# Interface mutations in a minibinder against a Streptomyces HxlR-family regulator

A valine in a proline-rich loop marks the binding site on this target, an HxlR-family transcriptional regulator from Streptomyces. Structures and binding effects described here are computed, and none is an experimental measurement.

Target sequence: METDFDHEGNGRHEDHRERGAVGGCGRGSEVLPRGRAPRATLELIAGKWTMLALVALADGRALRFNELRRRLDGVTQKMLTQTLRALEREGLLTRTVFPTVPPRVEYRLTALGEEIAQLVTRIAEWSASRADQLCAARATFDRRAPHPRPLSA

Starting 90-residue minibinder: GYEFFAEGTDEDGNIIRLYRKPNVPAEEILEFVRDVEADPDLKLFSVMFDGDSVDLAIRNKKTGNYVTIDFEFEYEARDPLKEALKEILQ

Predicted structure:
């Protein structure tokens, strides 16, 4: 099954569904359909504080709430609370309360959470390794604009 | 209801039992604390907030053992709950 838009320029037999019908197919009708868990997980992970929290926990250590807050400079207590609950709900993080006096609470990635944290780390590494190319591209674009405009936060 | 979650001991061998209760209205937590404060055999030993939860440690004066309870609440109730607890525990 072939779903790409490889329109062969000579107008071949698209009216049947042939060969291309056999080779190269394998797509569904859309990427990550709405309303399903994979789409929701991707949308969560794409969040700024979610990615940073995953990176902060990526070494496999358990961290307390305030340790995370210090590592995620600028995060509000509300946003960190919501981020950690969302990660827990998705099975990427565990919250453990220890029976001590006073009680101790720790956050740690699950095995699944460690997998996605490694992917997020590779995105960060790509960004760093291409920084000069990205900077040059921005500079070229900005020389065409009348004035630089701040991007929305 | 409360869910039993874990058990431990302190340095002196006293038993610590951890319970959890999710989705608790702030008013229910406040009433619980008032009940503990009114009981002559119990002592509220510590109160620790963690995001949208609060952990209480309660000592039984007769046995020396502890119960710890992790109450989860809606985040928006956090600050009002902290203020109300300060009033109760003055």
């Amino acid at each position: 099954m072939e779903t790409d838009f490889d329109h062969e320029g000579n107008g071949r037999h698209e009216d049947h569904r042939e060969r291309g019908a056999v080779g190269g197919c394998g797509r569904g009708s859309e990427v990550l359909p709405r309303g399903r868990a994979p789409r929701a997980t991707l949308e969560l992970i794409a969040g700024k504080w979610t990615m940073l929290a995953l990176v902060a926990l990526a070494d496999g250590r358990a961290l307390r709430f305030n340790e995370l807050r210090r590592r995620l400079d600028g995060v509000t207590q509300k946003m960190l609370t919501q981020t950690l609950r969302a990660l827990e709900r998705e099975g990427l993080l565990t919250r453990t309360v220890f029976p001590t006096v006073p009680p101790r609470v720790e956050y740690r990635l699950t095995a699944l959470g460690e997998e996605i944290a490694q992917l997020v780390t590779r995105i960060a590494e790509w960004s760093a390794s291409r920084a000069d190319q990205l900077c040059a591209a921005r500079a070229t674009f900005d020389r065409r604009a009348p004035h630089p405009r701040p991007l929305s936060a | 209801g409360y869910e039993f979650f874990a058990e431990g001991t302190d340095e002196d061998g006293n038993i610590i039992r951890l319970y959890r209760k999710p989705n608790v209205p702030a008013e229910e937590i406040l009433e619980f604390v008032r009940d503990v404060e009114a009981d002559p055999d119990l002592k509220l030993f510590s109160v620790m907030f963690d995001g949208d939860s609060v952990d209480l440690a309660i000592r039984n004066k007769k046995t020396g053992n502890y119960v710890t309870i992790d109450f989860e609440f809606e985040y928006e109730a956090r600050d009002p709950l902290k203020e109300a607890l300060k009033e109760i525990l003055q």

The target loop, Pro99 to Pro103, is centred on Val101 and rests against the binder's β-sheet. The rest of the site includes Arg95, Val97, Val105 and Tyr107 on the target's strands, and Gln77, Lys78, Thr81 and Arg85 on a helical surface.

## I16D

Binder Ile16, on strand 2, lies against target Pro99, Thr100 and Val101. With aspartate here, the variant is expected to be a much weaker binder than the starting design, and the mutation is dropped. No reliable pose emerges. A likely cause is the cost of stripping water from a carboxylate beside a largely nonpolar loop.

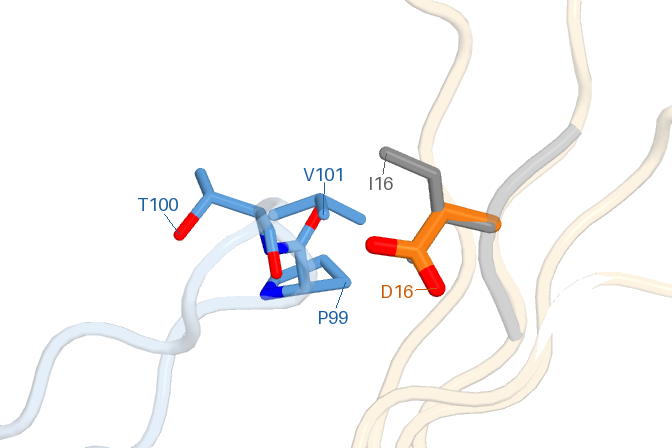
I16D, overlaid on the earlier pose, with the old side chain in gray, the new one in orange and target Pro99, Thr100 and Val101 in blue. Each close-up shows one of several predicted models, with close polar atoms joined by dashes; a bond that most other predictions lack is treated as absent in the text.

## Y75E

Binder Tyr75, on helix 2, contacts target Gln77, Lys78 and Thr81 and hydrogen-bonds to the Lys78 backbone. Glutamate in its place is expected to give a weaker binder, so tyrosine stays. The variant's placement is uncertain, but any attraction to Lys78 apparently fails to repay the loss of the ring and its hydroxyl.

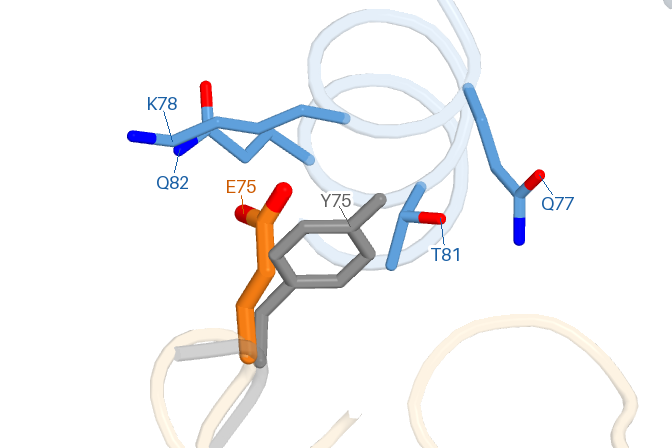
Y75E, overlaid on the earlier pose, beside target Gln77, Lys78, Thr81 and Gln82.

## A6S

On strand 1, binder Ala6 touches target Pro99. The serine variant is expected to be a stronger binder and becomes the best design so far. Ser6 only grazes target Val97 and Pro99, so the contacts do not explain the gain. A small polar group may simply suit the rim of the interface.

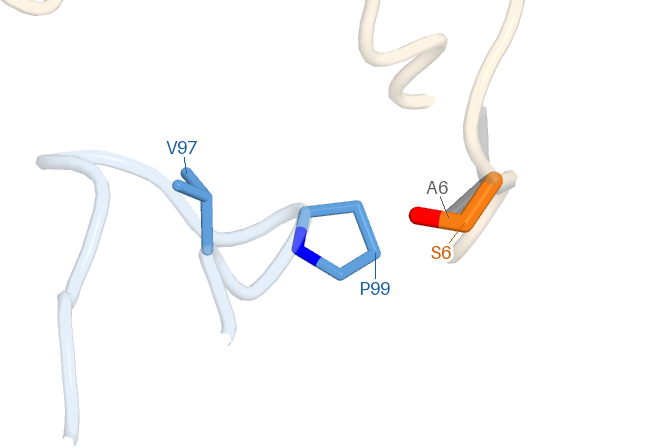
A6S with target Val97 and Pro99.

## Y75D

Aspartate replaces binder Tyr75, which sits against target Gln77, Lys78 and Thr81. Relative to the A6S design, this variant is expected to be a much weaker binder, and it is set aside. Its binding geometry is unresolved. Aspartate carries the same charge as glutamate with less reach, and probably fills even less of the space left by the ring.

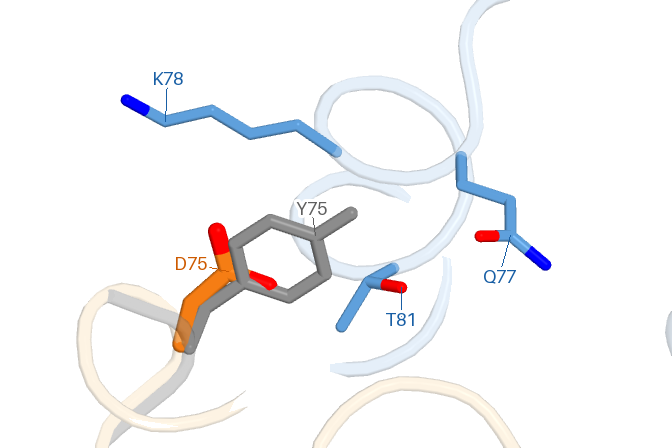
Y75D, superimposed on the earlier pose, with target Gln77, Lys78 and Thr81.

## D52Q and D70Q

Two binder aspartates become glutamine. Asp52, in a loop, contacts target Thr81 and forms a salt bridge with Arg85, while Asp70, on strand 5, pairs with target Arg95. The result is expected to be a much weaker binder, and both aspartates are retained. No dependable complex is predicted. Neutralizing the partners of both arginines plausibly accounts for the loss, though neither mutation's share can be separated.

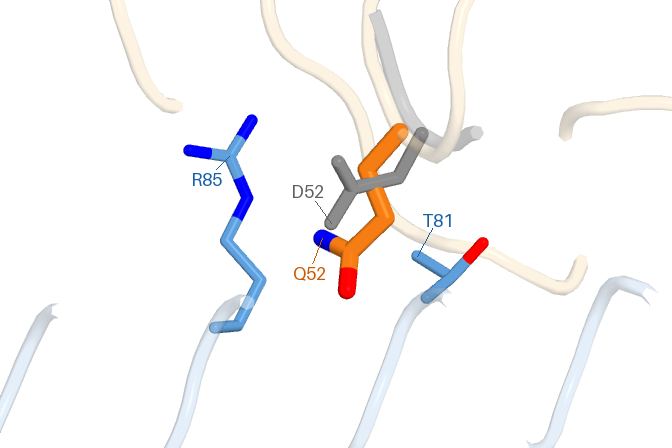
D52Q, overlaid on the earlier pose, next to target Thr81 and Arg85.

## I16Y

This variant puts tyrosine at binder Ile16, facing target Pro99, Thr100 and Val101. It is expected to bind much more weakly than the best design so far and is discarded. It cannot be placed on the target with confidence. Together with I16D, the result suggests that this position needs a nonpolar side chain of moderate size, with little tolerance for charge or a bulky ring.

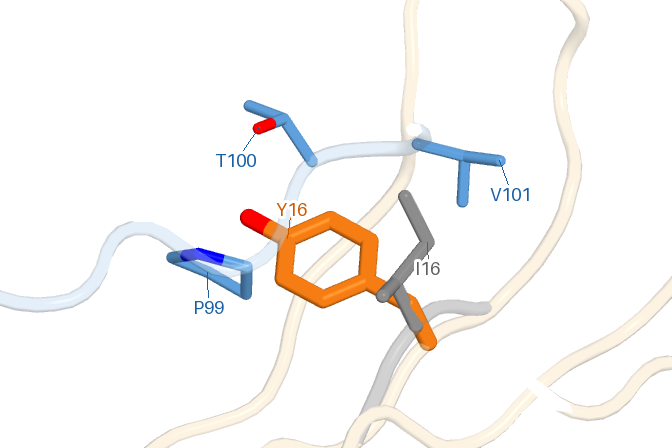
I16Y, superimposed on the earlier pose, beside target Pro99, Thr100 and Val101.

## F45Y and Y66D

Binder Phe45 on strand 3 and Tyr66 on strand 5 both touch target Val101, and here they become tyrosine and aspartate, respectively. A much weaker binder is expected, so neither mutation is kept. The pose is uncertain. Trading a ring for a charge beside the valine seems costly, but the added hydroxyl at position 45 could also contribute.

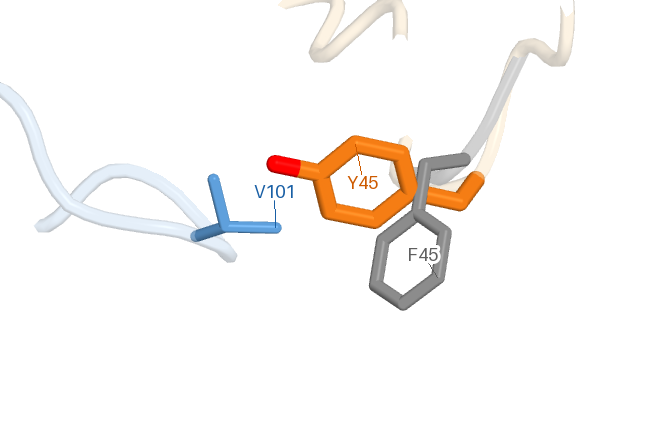
F45Y, overlaid on the earlier pose, with target Val101.

## D55I

Binder Asp55, on strand 4, rests against target Pro103. With isoleucine here, the variant is expected to be a much stronger binder, and D55I joins A6S in the best design so far. Ile55 contacts target Val97 as well as Pro103, and binder Met48 shifts from target Pro102 to Pro103. The aspartate has no salt bridge to offset its burial, so the gain probably comes from replacing an unpaired charge with a hydrocarbon side chain that matches its neighbours. Isoleucine's β-branched shape also suits a strand.

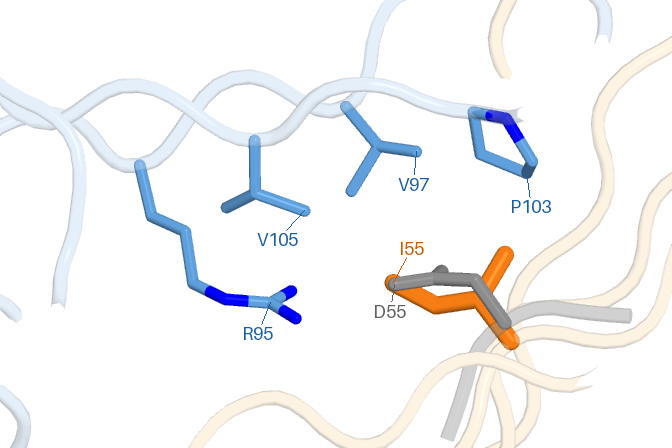
D55I among target Arg95, Val97, Pro103 and Val105.

## F5V and E72Q

Binder Phe5, on strand 1, has no persistent target contact and becomes valine. Binder Glu72, on strand 5, forms a salt bridge with target Arg85 and becomes glutamine. The pair is expected to make a stronger binder, and both mutations are carried forward. Val5 likewise makes no lasting contact, while Gln72 still lies against Arg85 without the salt bridge. These contacts offer no clear reason for the gain, and neither mutation can be credited alone.

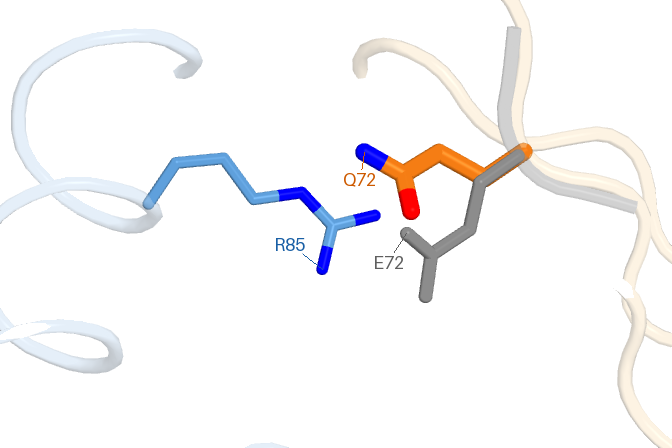
E72Q beside target Arg85.

## A57W

In the best design so far, binder Ala57 on strand 4 touches target Pro103. The tryptophan variant is expected to be a much weaker binder, and alanine stays. Trp57 reaches target Val101, Pro102 and Pro103, but other contacts disappear: binder Asp52 no longer packs against target Arg85, binder Ser53 loses its hydrogen bond to that arginine, and binder Arg78 leaves target Gln77. The large ring may act as a wedge, disturbing the fit at the target's helix.

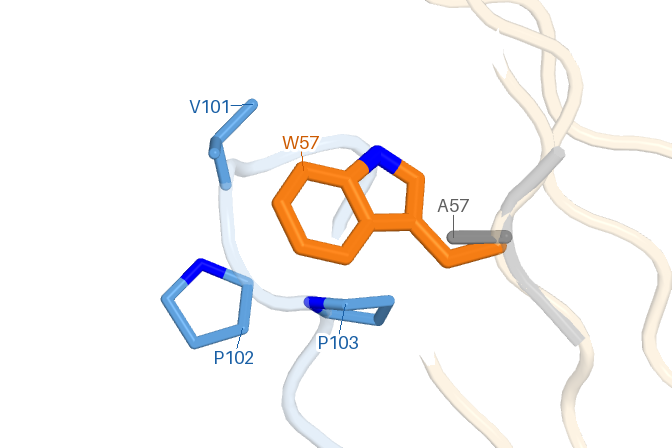
A57W with target Val101, Pro102 and Pro103.

## G51L

Binder Gly51, in a loop, only brushes target Phe65, Gln77 and Thr81. With leucine, the variant is expected to bind about equally well, and it is not adopted. Leu51 contacts target Phe65, Thr81, Leu84, Arg85 and Tyr107, but the binder shifts and its Asp50 stops packing against Tyr107. The rearrangement may cancel the benefit of the added surface.

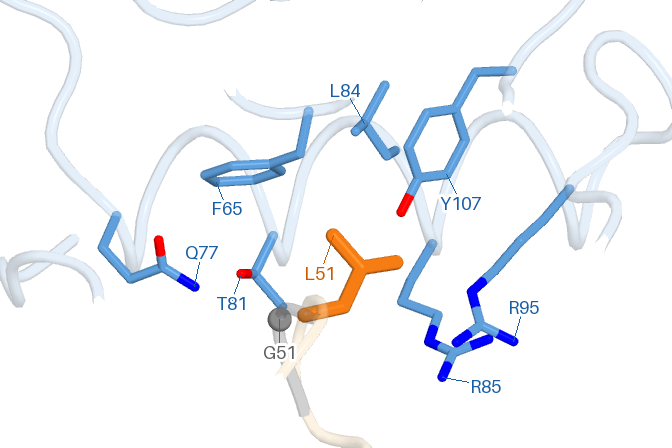
G51L, with the earlier binder overlaid on the new pose, near target Phe65, Thr81, Leu84, Arg85 and Tyr107.

## Y75V

Valine replaces binder Tyr75, which spans target Gln77, Lys78 and Thr81. This variant is expected to be a weaker binder and is dropped. Val75 still touches Lys78 and Thr81, but the Gln77 contact and the backbone hydrogen bond are gone, as is the packing of binder Asp52 against target Arg85. A small nonpolar side chain seems to do only part of the tyrosine's job.

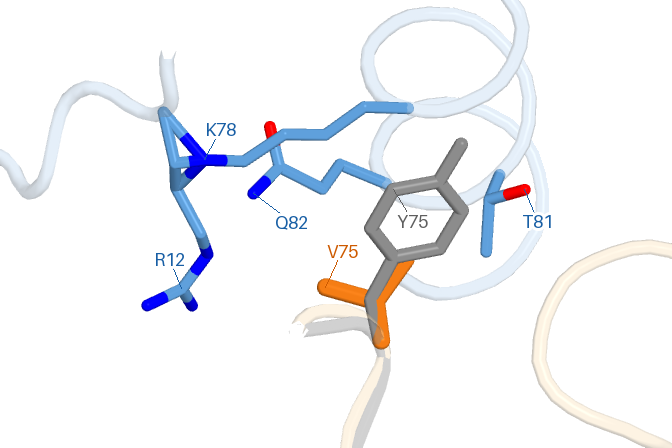
Y75V, with the earlier binder overlaid on the new pose, near target Arg12, Lys78, Thr81 and Gln82.

## F45D and D50K

Both mutations fall on binder strand 3. Phe45, which touches target Val101, becomes aspartate. Asp50, which pairs with target Arg95, contacts Val105 and Tyr107 and hydrogen-bonds to the latter, becomes lysine. The variant is expected to be a much weaker binder and is not kept. No trustworthy pose is found. Either mutation could be responsible, since one brings a charge to a nonpolar valine and the other sets a positive group near an arginine.

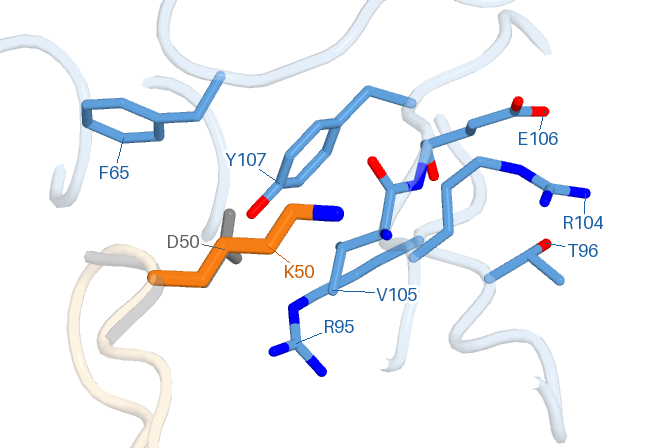
D50K, superimposed on the earlier pose, with nearby target residues including Phe65, Arg95, Val105 and Tyr107.

## F45I

Here binder Phe45, beside target Val101, changes alone to isoleucine. Expected binding is essentially unchanged, and phenylalanine remains. Ile45 makes only marginal contact with Val101, which suggests that close aromatic packing here is dispensable, at least when the replacement is nonpolar.

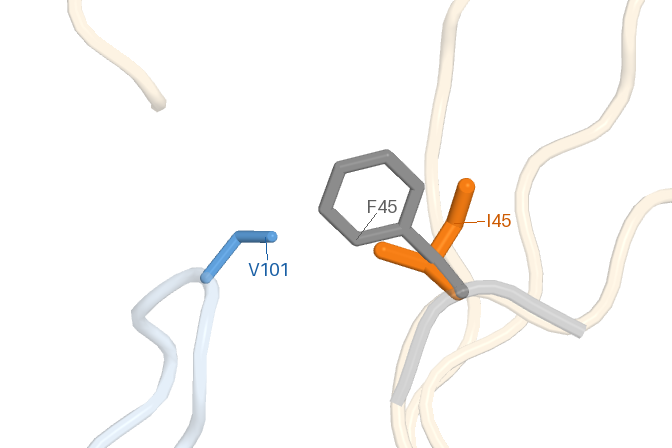
F45I next to target Val101.

## L18I

Binder Leu18, on strand 2, contacts target Val97 in the best design so far. The isoleucine variant is expected to be a comparable binder, so leucine is retained. Ile18 touches target Val97, Phe98 and Pro99, and binder Thr68 gains contact with target Pro103. The two isomers probably cover this nonpolar patch similarly well, despite the wider spread of contacts.

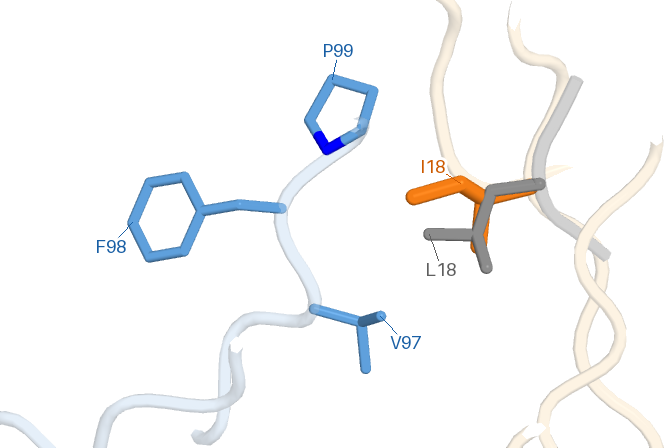
L18I with target Val97, Phe98 and Pro99.

## Y75H

Histidine takes the place of binder Tyr75 opposite target Gln77, Lys78 and Thr81. A weaker binder is expected, and the mutation is set aside. His75 keeps only the packing against Lys78. The backbones of binder Gly51 and Asp52 gain hydrogen bonds to target Gln77 and Arg85, respectively, but Arg85 loses its salt bridge and packing with Asp52 and its hydrogen bond with binder Ser53. As with glutamate, aspartate and valine, the replacement appears unable to combine tyrosine's broad surface with its reach to the target backbone.

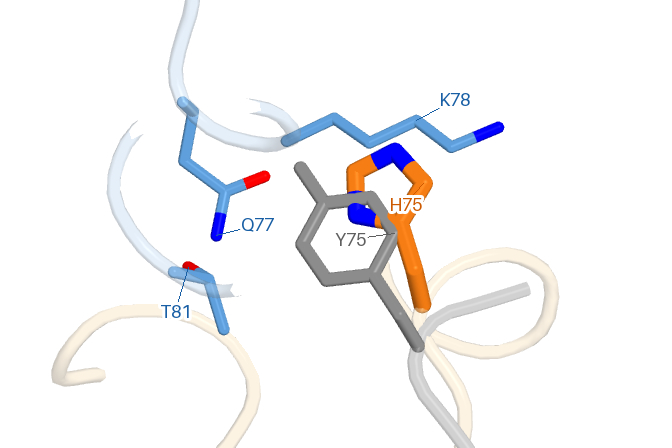
Y75H beside target Gln77, Lys78 and Thr81.

## D70M

Binder Asp70, the strand 5 salt-bridge partner of target Arg95, becomes methionine. The variant is expected to be a weaker binder, and aspartate stays. Met70 lies against target Arg95 and Val97, while binder Ser53 and Gln72 lose their hydrogen bond and packing, respectively, with target Arg85. Nonpolar contact seems a poor substitute for the charge pair, a reading consistent with the variant containing D70Q.

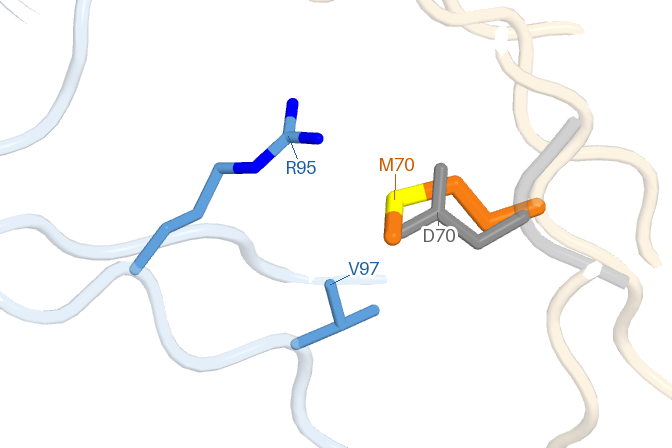
D70M with target Arg95 and Val97.

## The design with F5V, A6S, D55I and E72Q

The best design overall carries F5V, A6S, D55I and E72Q. It is expected to be a much stronger binder than the starting design, and its interface is predicted with confidence.

Final sequence: GYEFVSEGTDEDGNIIRLYRKPNVPAEEILEFVRDVEADPDLKLFSVMFDGDSVILAIRNKKTGNYVTIDFQFEYEARDPLKEALKEILQ

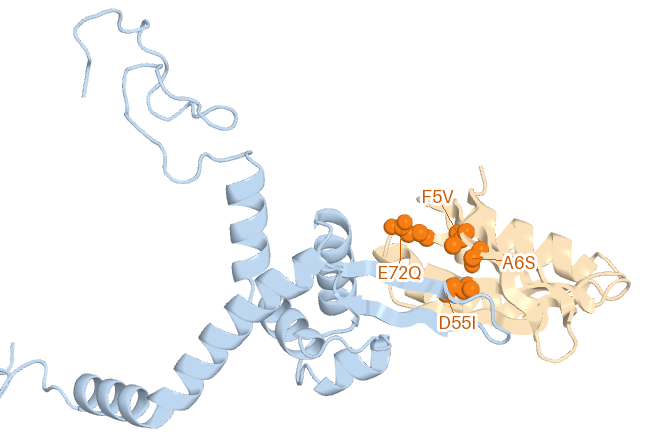
The final complex, with the target in pale blue, the binder in pale orange and the side chains that differ from the start as orange spheres.

## What the target wants from a binder

Opposite target Val97 and the Pro99 to Pro103 loop, the predictions favor a nonpolar sheet face with closely matched side chains: isoleucine at binder positions 16 and 55, leucine or isoleucine at 18, and a small alanine at 57. Position 45 accepts phenylalanine or isoleucine. Binder Tyr66 also meets target Val101, though its contribution is not isolated, and serine is preferred to alanine at position 6.

Across the basic part of the site, the predictions favor keeping binder Asp50 and Asp70 near target Arg95, and binder Asp52 near target Arg85. Only Asp70 is tested alone, and not every salt bridge is needed, since glutamine serves at position 72 when accompanied by F5V. Against the target helix, binder Tyr75 outranks every replacement tried, probably because it supplies both a broad ring and a hydrogen bond.

The changes to avoid are charges facing the nonpolar loop, bulky rings at binder positions 16 and 57, removal of the aspartates that pair with arginine, and smaller or acidic side chains at 75. Added contacts alone do not ensure stronger predicted binding, particularly when they displace existing ones.